The target is a bacterial 5-formyltetrahydrofolate cyclo-ligase.

Target sequence: MEDAGEKKKEIIGEVEAVLDALPPEEKSRKQKTIEERLFGFANFMEAKVVLLYLAKQGEVETLDIIKRALEGGKMVVLPVFNRESSKTTLYKVENSPEDLIDGPDGCLTPDPSRCKTVPINHIDIAIVPGQAFDEKGGRIGIGDKFYDKFVQKLPITTRKVAIAFEEQVISQVPTDSRNKHIDIIVTDSRTIYKI

Starting binder: SRILRYIRIIRPLSRILRPINLRLKWLPQRSQEAEEEGNEEKAEELERMIYRLLRIREIFLAIWWEFKFRLRRELERRFGIRGW

Predicted complex (target, then binder):
Amino acid sequence: MEDAGEKKKEIIGEVEAVLDALPPEEKSRKQKTIEERLFGFANFMEAKVVLLYLAKQGEVETLDIIKRALEGGKMVVLPVFNRESSKTTLYKVENSPEDLIDGPDGCLTPDPSRCKTVPINHIDIAIVPGQAFDEKGGRIGIGDKFYDKFVQKLPITTRKVAIAFEEQVISQVPTDSRNKHIDIIVTDSRTIYKI
Amino acid sequence: SRILRYIRIIRPLSRILRPINLRLKWLPQRSQEAEEEGNEEKAEELERMIYRLLRIREIFLAIWWEFKFRLRRELERRFGIRGW
Repeated sequence: MEDAGEKKKEIIGEVEAVLDALPPEEKSRKQKTIEERLFGFANFMEAKVVLLYLAKQGEVETLDIIKRALEGGKMVVLPVFNRESSKTTLYKVENSPEDLIDGPDGCLTPDPSRCKTVPINHIDIAIVPGQAFDEKGGRIGIGDKFYDKFVQKLPITTRKVAIAFEEQVISQVPTDSRNKHIDIIVTDSRTIYKI
Repeated sequence: SRILRYIRIIRPLSRILRPINLRLKWLPQRSQEAEEEGNEEKAEELERMIYRLLRIREIFLAIWWEFKFRLRRELERRFGIRGW
């Protein structure tokens, strides 16, 4: 789709404008509610090995989620995508923030000198980032091609869960139907299951 | 007592979850084998079964955890028991 990139930018801009219009205290409360809903989600509570992410622009923040998961005894795994080699490496993070360093995009990333790698088939549940989602499993996110390819490699039994502000859930994202992999969306208002 | 009532709910749920978890360990391999053999109909059938079992598991896990928390709170209230 030749215009898909432009439509994605328009959607991201519209969603960001809505989120930026929220009072900071309201956005903070919504973010805490998302955290509480995730930690109350039975599949997440049962999971021992959880894939998380470090948030980029427009994504739900995860530093507190990572810290709480570690304190609760979960193994936290973070993906690092090498854009030149197209390889994905999964790092176990044991200590937040000590195991994290500044990455090339100004975002935090696992320190490869401190963190061990984890096989993809050990992941019980994957929390997938995005800037916008639809209820049919679609998402828009930074690095879509790398994330979409990575999500396809996850075991079929690994649930793919998005965390999002309710405002980030839209009627339809412009993405290939073959790349609609999100099983569940946890928002500050509800939990959405893909049928 | 509430403690006994909670235990009477938790135990059957654990017995239900056990075979579901066991099937979820091997069904993906069966689905992959069917796909590699070119039997697309069988592979799709197995995938639908996997997704159904995953949803069923989530329902029973939600109930199981609810009553585990109730039991923990009741034990703490009556006996001062702490931790998991």

All structures and binding outcomes here are computed predictions, and none has been measured.

What happens with tyrosine in place of Pro28, in the binder's first helix? Predicted affinity is far lower than for the starting design, which remains the baseline. The proline rests against Ile156 in a target loop, whereas the tyrosine variant cannot be placed on the target with confidence. The mutation trades a compact ring for a much larger aromatic side chain, but without a reliable structure, the contacts cannot say why this design suffers.

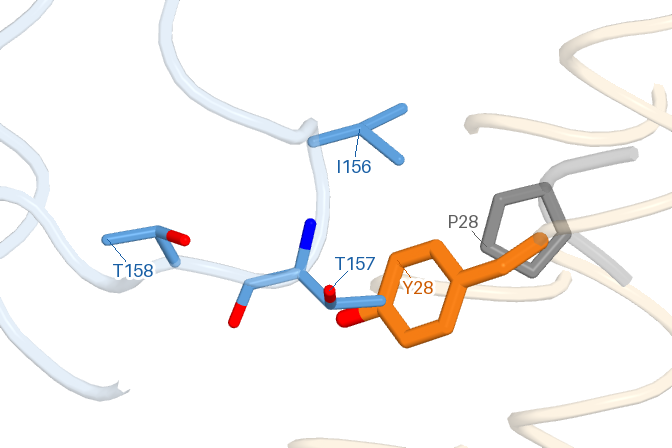
Tyrosine in place of binder Pro28, overlaid on the baseline pose near target Ile156, Thr157 and Thr158, with the old side chain gray, the new one orange and target residues blue. Each close-up shows one of several predicted models, with close polar atoms joined by dashes; the text follows the consensus of the predictions, so the two can differ.

What about aspartate in place of Glu58, in the binder's second helix? This design outperforms the baseline in silico and takes its place. Glutamate forms a salt bridge with the target's Arg159 and lies against its Asn43. Aspartate keeps that bridge, makes a hydrogen bond to Asn43 and also meets target Tyr193. Elsewhere, binder Leu24 gains contact with target Thr157, and binder Leu61 with target Asn43. Aspartate carries the same charge on a side chain one carbon shorter, which probably lets the neighboring surfaces fit together more closely.

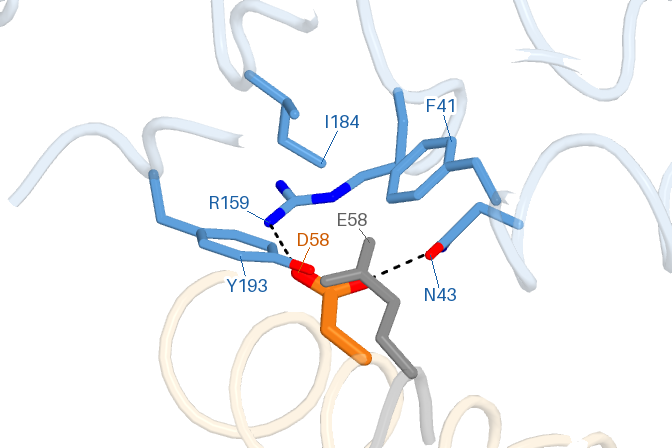
Aspartate in place of binder Glu58, with target Phe41, Asn43, Arg159, Ile184 and Tyr193.

How does the binder fare with proline in place of Asp58? It underperforms by a wide margin in silico, so aspartate stays. No dependable bound arrangement emerges. Proline has neither the charge to pair with target Arg159 nor a side chain that can hydrogen bond to target Asn43. It also tends to kink helices, so both chemistry and backbone shape may contribute.

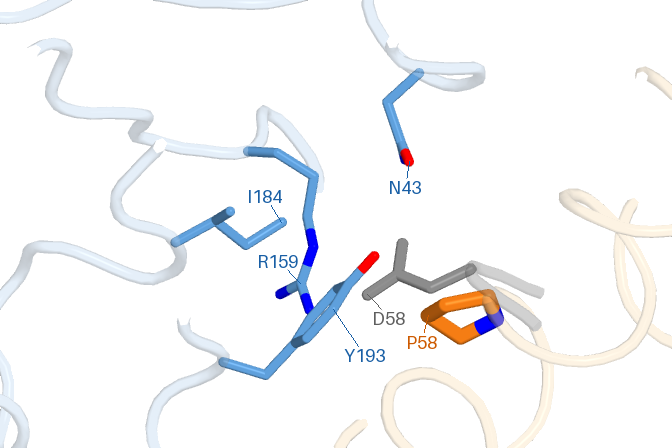
Proline in place of binder Asp58, overlaid on the baseline pose with target Asn43, Arg159, Ile184 and Tyr193.

What does lysine in place of the binder's Arg57 do? It lowers predicted affinity, and the baseline keeps its arginine. That arginine, in the second helix, only grazes the target's Thr157 and Arg159. Lysine instead forms a salt bridge with Glu46 on a target helix, while binder Trp65 loses its hydrogen bond to the same glutamate. Whether this exchange causes the drop is unclear, but a new salt bridge evidently does not guarantee a better design.

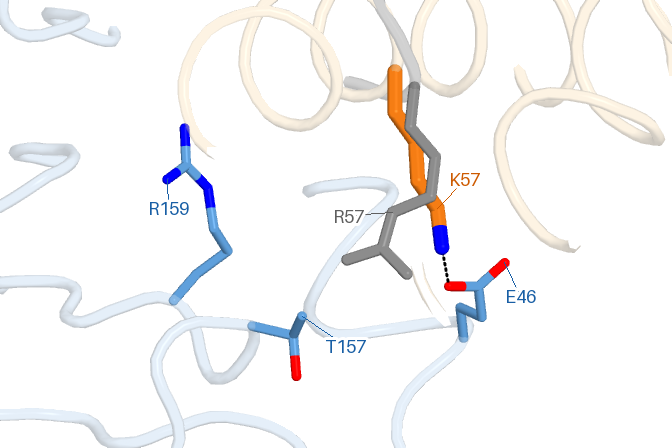
Lysine in place of binder Arg57, with target Glu46, Thr157 and Arg159.

And glycine in place of Leu54, a turn earlier on the same binder helix? Predicted affinity falls sharply, and the mutation is dropped. Leucine nestles against the target's Thr157 and Arg159, both of which offer nonpolar carbon surface alongside their polar groups. With glycine, the binder's position on the target becomes uncertain. Removing the side chain probably leaves a gap at the interface, and glycine's flexibility may loosen the helix too.

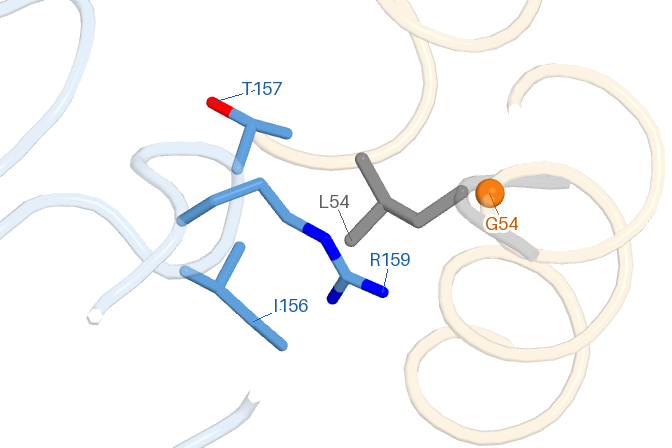
Glycine in place of binder Leu54, overlaid on the baseline pose with target Ile156, Thr157 and Arg159.

What if the binder has methionine in place of Leu54 together with asparagine in place of Asp58? The pair greatly underperforms the baseline in silico, and neither mutation is kept. There is no trustworthy complex to inspect. Methionine is still hydrophobic, but it is longer and more flexible than the leucine that sits against target Thr157 and Arg159. Asparagine resembles aspartate in shape but lacks the charge for a salt bridge to Arg159. Either change could be responsible, and this design cannot separate them.

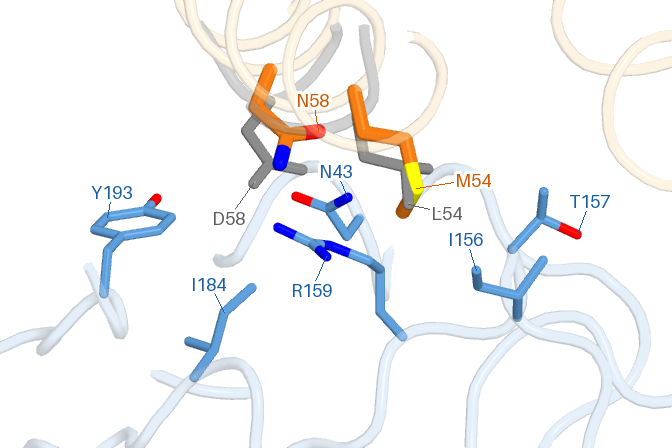
Methionine and asparagine in place of binder Leu54 and Asp58, overlaid on the baseline pose with target Asn43, Ile156, Thr157, Arg159, Ile184 and Tyr193.

How does glutamate in place of the binder's Arg57 compare? Its predicted affinity is much lower, so arginine stays. Although the arginine makes only glancing contact with target Thr157 and Arg159, reversing its charge leaves no convincing binding mode. One possible reason is repulsion from target Glu46, which lysine can reach from this position. That would fit glutamate faring worse than either positive residue, though charge alone cannot explain arginine's advantage over lysine.

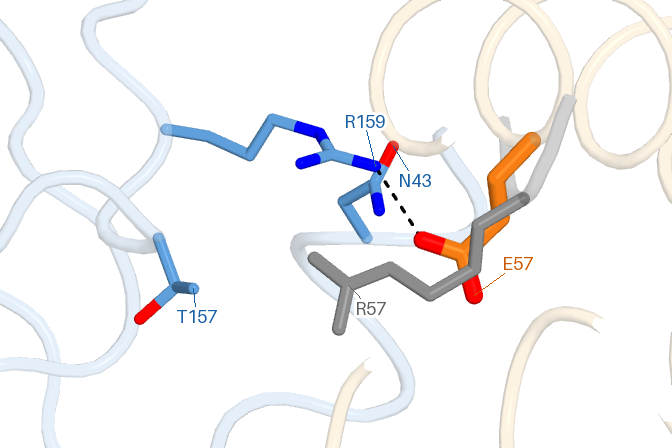
Glutamate in place of binder Arg57, with target Asn43, Thr157 and Arg159.

What comes of arginine in place of Glu76, toward the end of the binder's second helix? Predicted affinity is about the same, and the baseline is unchanged. Neither side chain makes lasting contact with the target, which is probably why reversing the charge matters so little here.

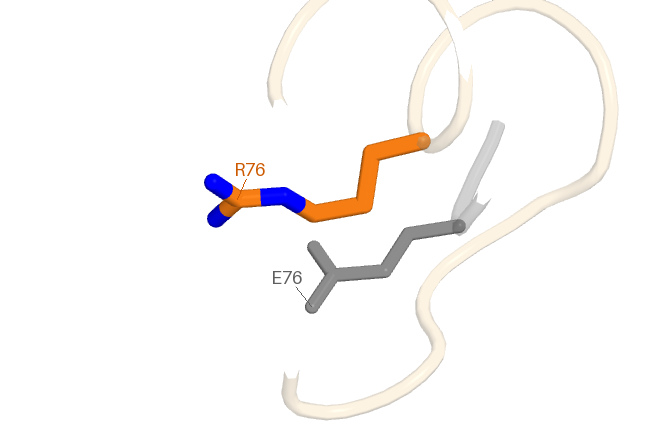
Arginine in place of binder Glu76, with no target residue close enough to show.

What is the effect of alanine in place of the binder's Leu61? The design underperforms badly in silico and is set aside. From the second helix, leucine covers Ala42, Asn43 and Glu46 on the target's helical patch, while alanine only brushes Ala42 and Glu46. Binder Arg57 picks up a hydrogen bond to target Asn43 and a salt bridge to target Glu46, but these do not make up the difference. The likely lesson is that this spot needs enough hydrophobic bulk to fill the space between the helices.

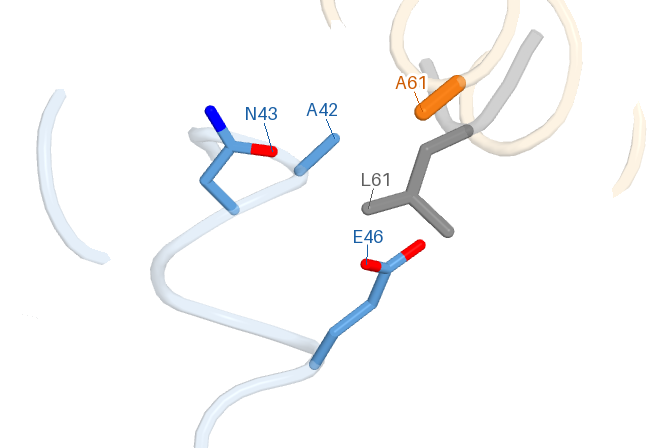
Alanine in place of binder Leu61, with target Ala42, Asn43 and Glu46.

What about tyrosine in place of Trp65, one turn farther along the binder? Predicted affinity is higher, and Tyr65 joins Asp58 in the baseline. Like tryptophan, tyrosine lies across the target's Ala42, Met45 and Glu46. It lacks tryptophan's hydrogen bond to Glu46 in this design, and binder Arg57 now forms a salt bridge with that glutamate. The smaller ring may fit the patch more comfortably while still covering the nonpolar alanine and methionine. A similar trade of hydrogen bond for salt bridge accompanies the drop with lysine at binder position 57, so that trade alone is an unlikely explanation.

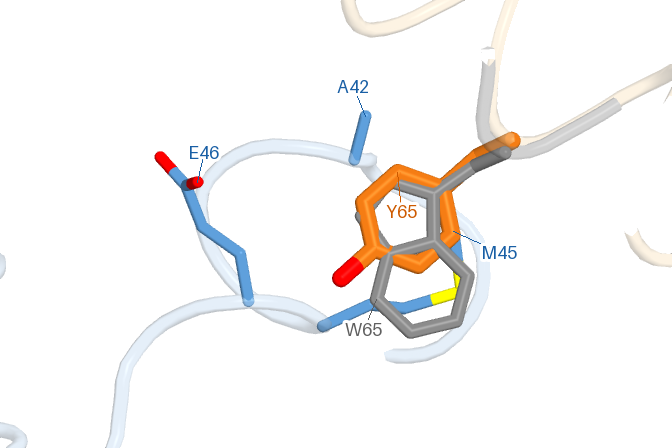
Tyrosine in place of binder Trp65, with target Ala42, Met45 and Glu46.

How does the binder do with tyrosine in place of Pro28 and lysine in place of Trp64? Together they outperform the baseline in silico, and both are carried forward. Where proline meets only Ile156, tyrosine spreads along the target loop over Pro155, Ile156 and Thr157, a surface that plausibly suits a broad ring. On the binder's second helix, Trp64 has no persistent target partner, but lysine forms a salt bridge with target Glu46. Binder Tyr65 gains a hydrogen bond to that glutamate, while binder Arg57 gives up its bridge to it and binder Leu61 loses touch with target Ala42.

The same Tyr28 mutation sharply lowers predicted affinity in the starting design, so its effect seems to depend on the rest of the binder, which now includes Asp58, Lys64 and Tyr65. Neither new mutation is tested alone on this baseline, so the credit belongs to the pair.

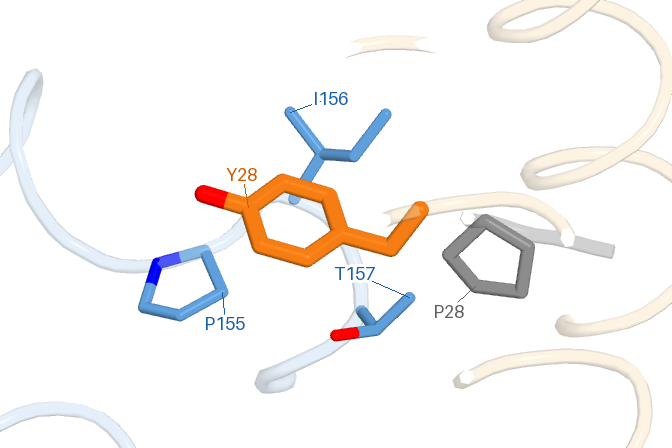
Tyrosine in place of binder Pro28, with target Pro155, Ile156 and Thr157.

What follows from isoleucine in place of the binder's Asp58, combined with glutamine in place of its Leu61? Predicted affinity is far lower, and the baseline stands. The prediction settles on no reliable complex. Isoleucine cannot reproduce aspartate's polar bonds to target Asn43 and Arg159, and glutamine puts a polar amide where leucine rests against target Asn43 and Glu46. Both are plausible mismatches, but their separate costs are unknown.

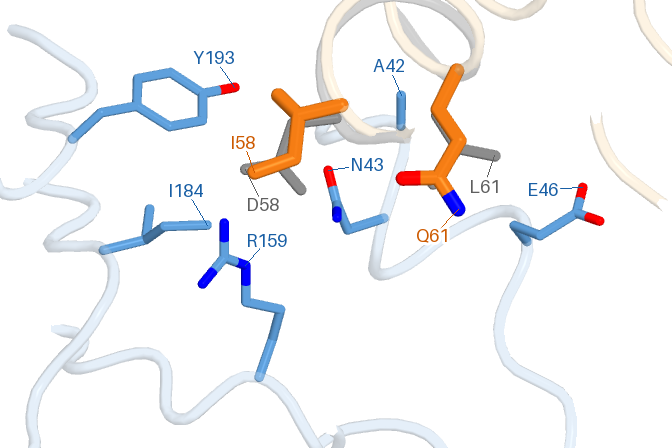
Isoleucine and glutamine in place of binder Asp58 and Leu61, overlaid on the baseline pose with target Ala42, Asn43, Glu46, Arg159, Ile184 and Tyr193.

And serine in place of the binder's Asp58? This design heavily underperforms in silico and is not kept. Aspartate's contacts with target Asn43, Arg159 and Tyr193 disappear, serine finds no stable partner, and the binder sits differently on the target. A short, neutral hydroxyl side chain appears unable to anchor the original arrangement.

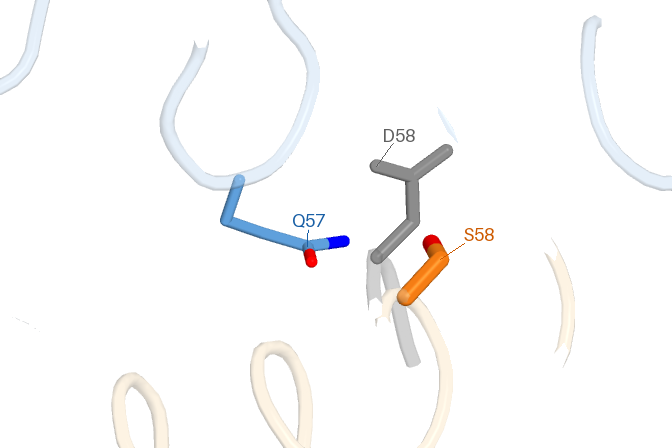
Serine in place of binder Asp58, with the baseline binder overlaid on the variant's pose and target Gln57 shown.

What does asparagine in place of the binder's Asp58 do by itself? Predicted affinity drops steeply, so aspartate remains. The variant has no well-defined placement on the target. This is an informative comparison because asparagine is nearly the same size and could in principle still hydrogen bond to target Asn43. What it cannot supply is a negative charge, which points to the salt bridge with target Arg159 as central. The same loss may have been enough to undermine the earlier design pairing asparagine with Met54 in the binder.

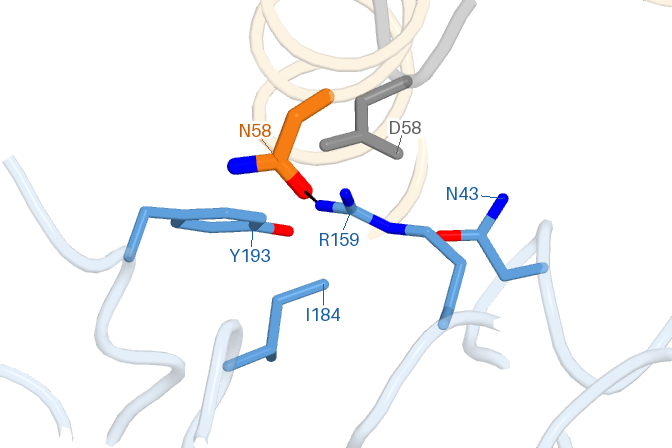
Asparagine in place of binder Asp58, with target Asn43, Arg159, Ile184 and Tyr193.

How does tyrosine in place of Trp26, in the binder's first helix, turn out? It roughly matches the baseline in silico and is not carried forward. Neither ring engages the target consistently, so the interface probably has little means of telling them apart.

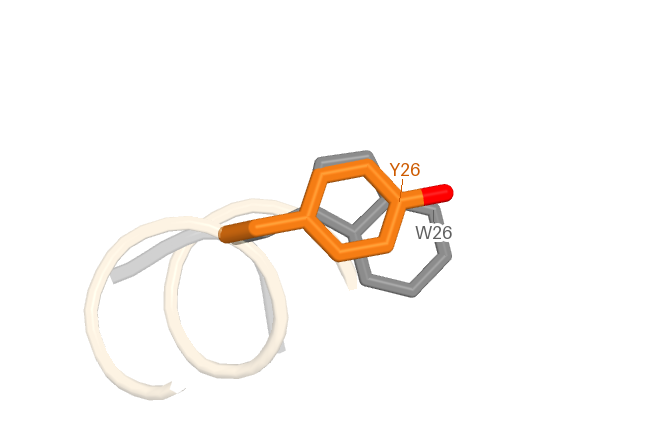
Tyrosine in place of binder Trp26, with no target residue near enough to draw.

What happens with lysine in place of Arg82, in the binder's tail? Predicted affinity is essentially unchanged, and arginine stays. The mutation preserves the positive charge at a loop position where neither residue holds on to the target.

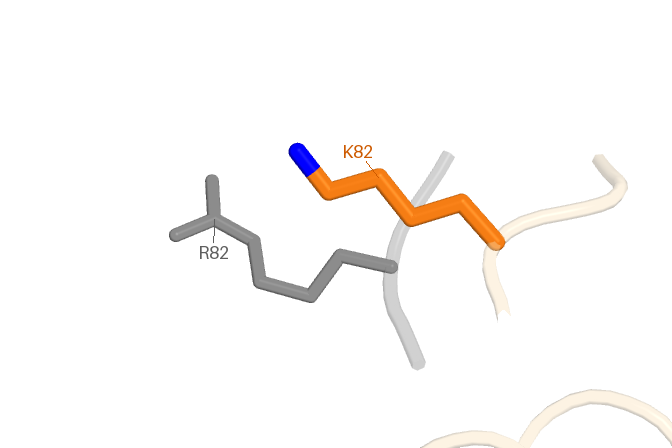
Lysine in place of binder Arg82, with no target residue close enough to appear.

The best design overall carries tyrosine in place of Pro28, aspartate in place of Glu58, lysine in place of Trp64 and tyrosine in place of Trp65. Its predicted affinity is far higher than the starting binder's, and its interface is modelled with confidence.

Final binder: SRILRYIRIIRPLSRILRPINLRLKWLYQRSQEAEEEGNEEKAEELERMIYRLLRIRDIFLAIKYEFKFRLRRELERRFGIRGW

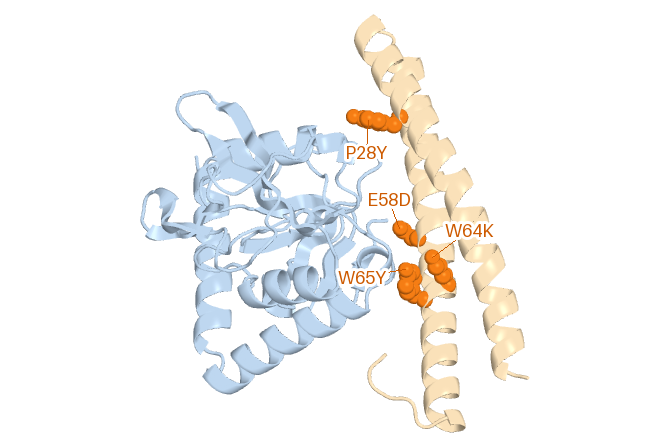
The whole final complex, with the target pale blue, the binder pale orange and the side chains that differ from the start as orange spheres.

So what does this target want from a binder? The predictions favor a short, negatively charged side chain at binder position 58, where aspartate pairs with target Arg159, hydrogen bonds to target Asn43 and touches target Tyr193. Glutamate serves less well, and every design with a neutral residue there fares far worse. On either side, they favor leucine-sized hydrophobic residues: binder Leu54 against target Thr157 and Arg159, and binder Leu61 against target Asn43 and Glu46.

Over the target's Ala42, Met45 and Glu46, the predictions prefer tyrosine to tryptophan at binder position 65. They also favor the combination of binder Lys64, whose positive charge meets target Glu46, and binder Tyr28, whose ring covers the target loop from Pro155 to Thr157. Binder Leu24, Glu47 and Ile50 line that loop too, though no mutation tests them. At binder position 57, arginine is the best of the residues tried, even without a firm contact in the final complex.

The predictions argue against removing the charge at binder position 58, shrinking Leu54 or Leu61, putting an acid at position 57, or assuming that Tyr28 helps on its own. The mutations tried at binder positions 26, 76 and 82, away from the interface, make little computed difference.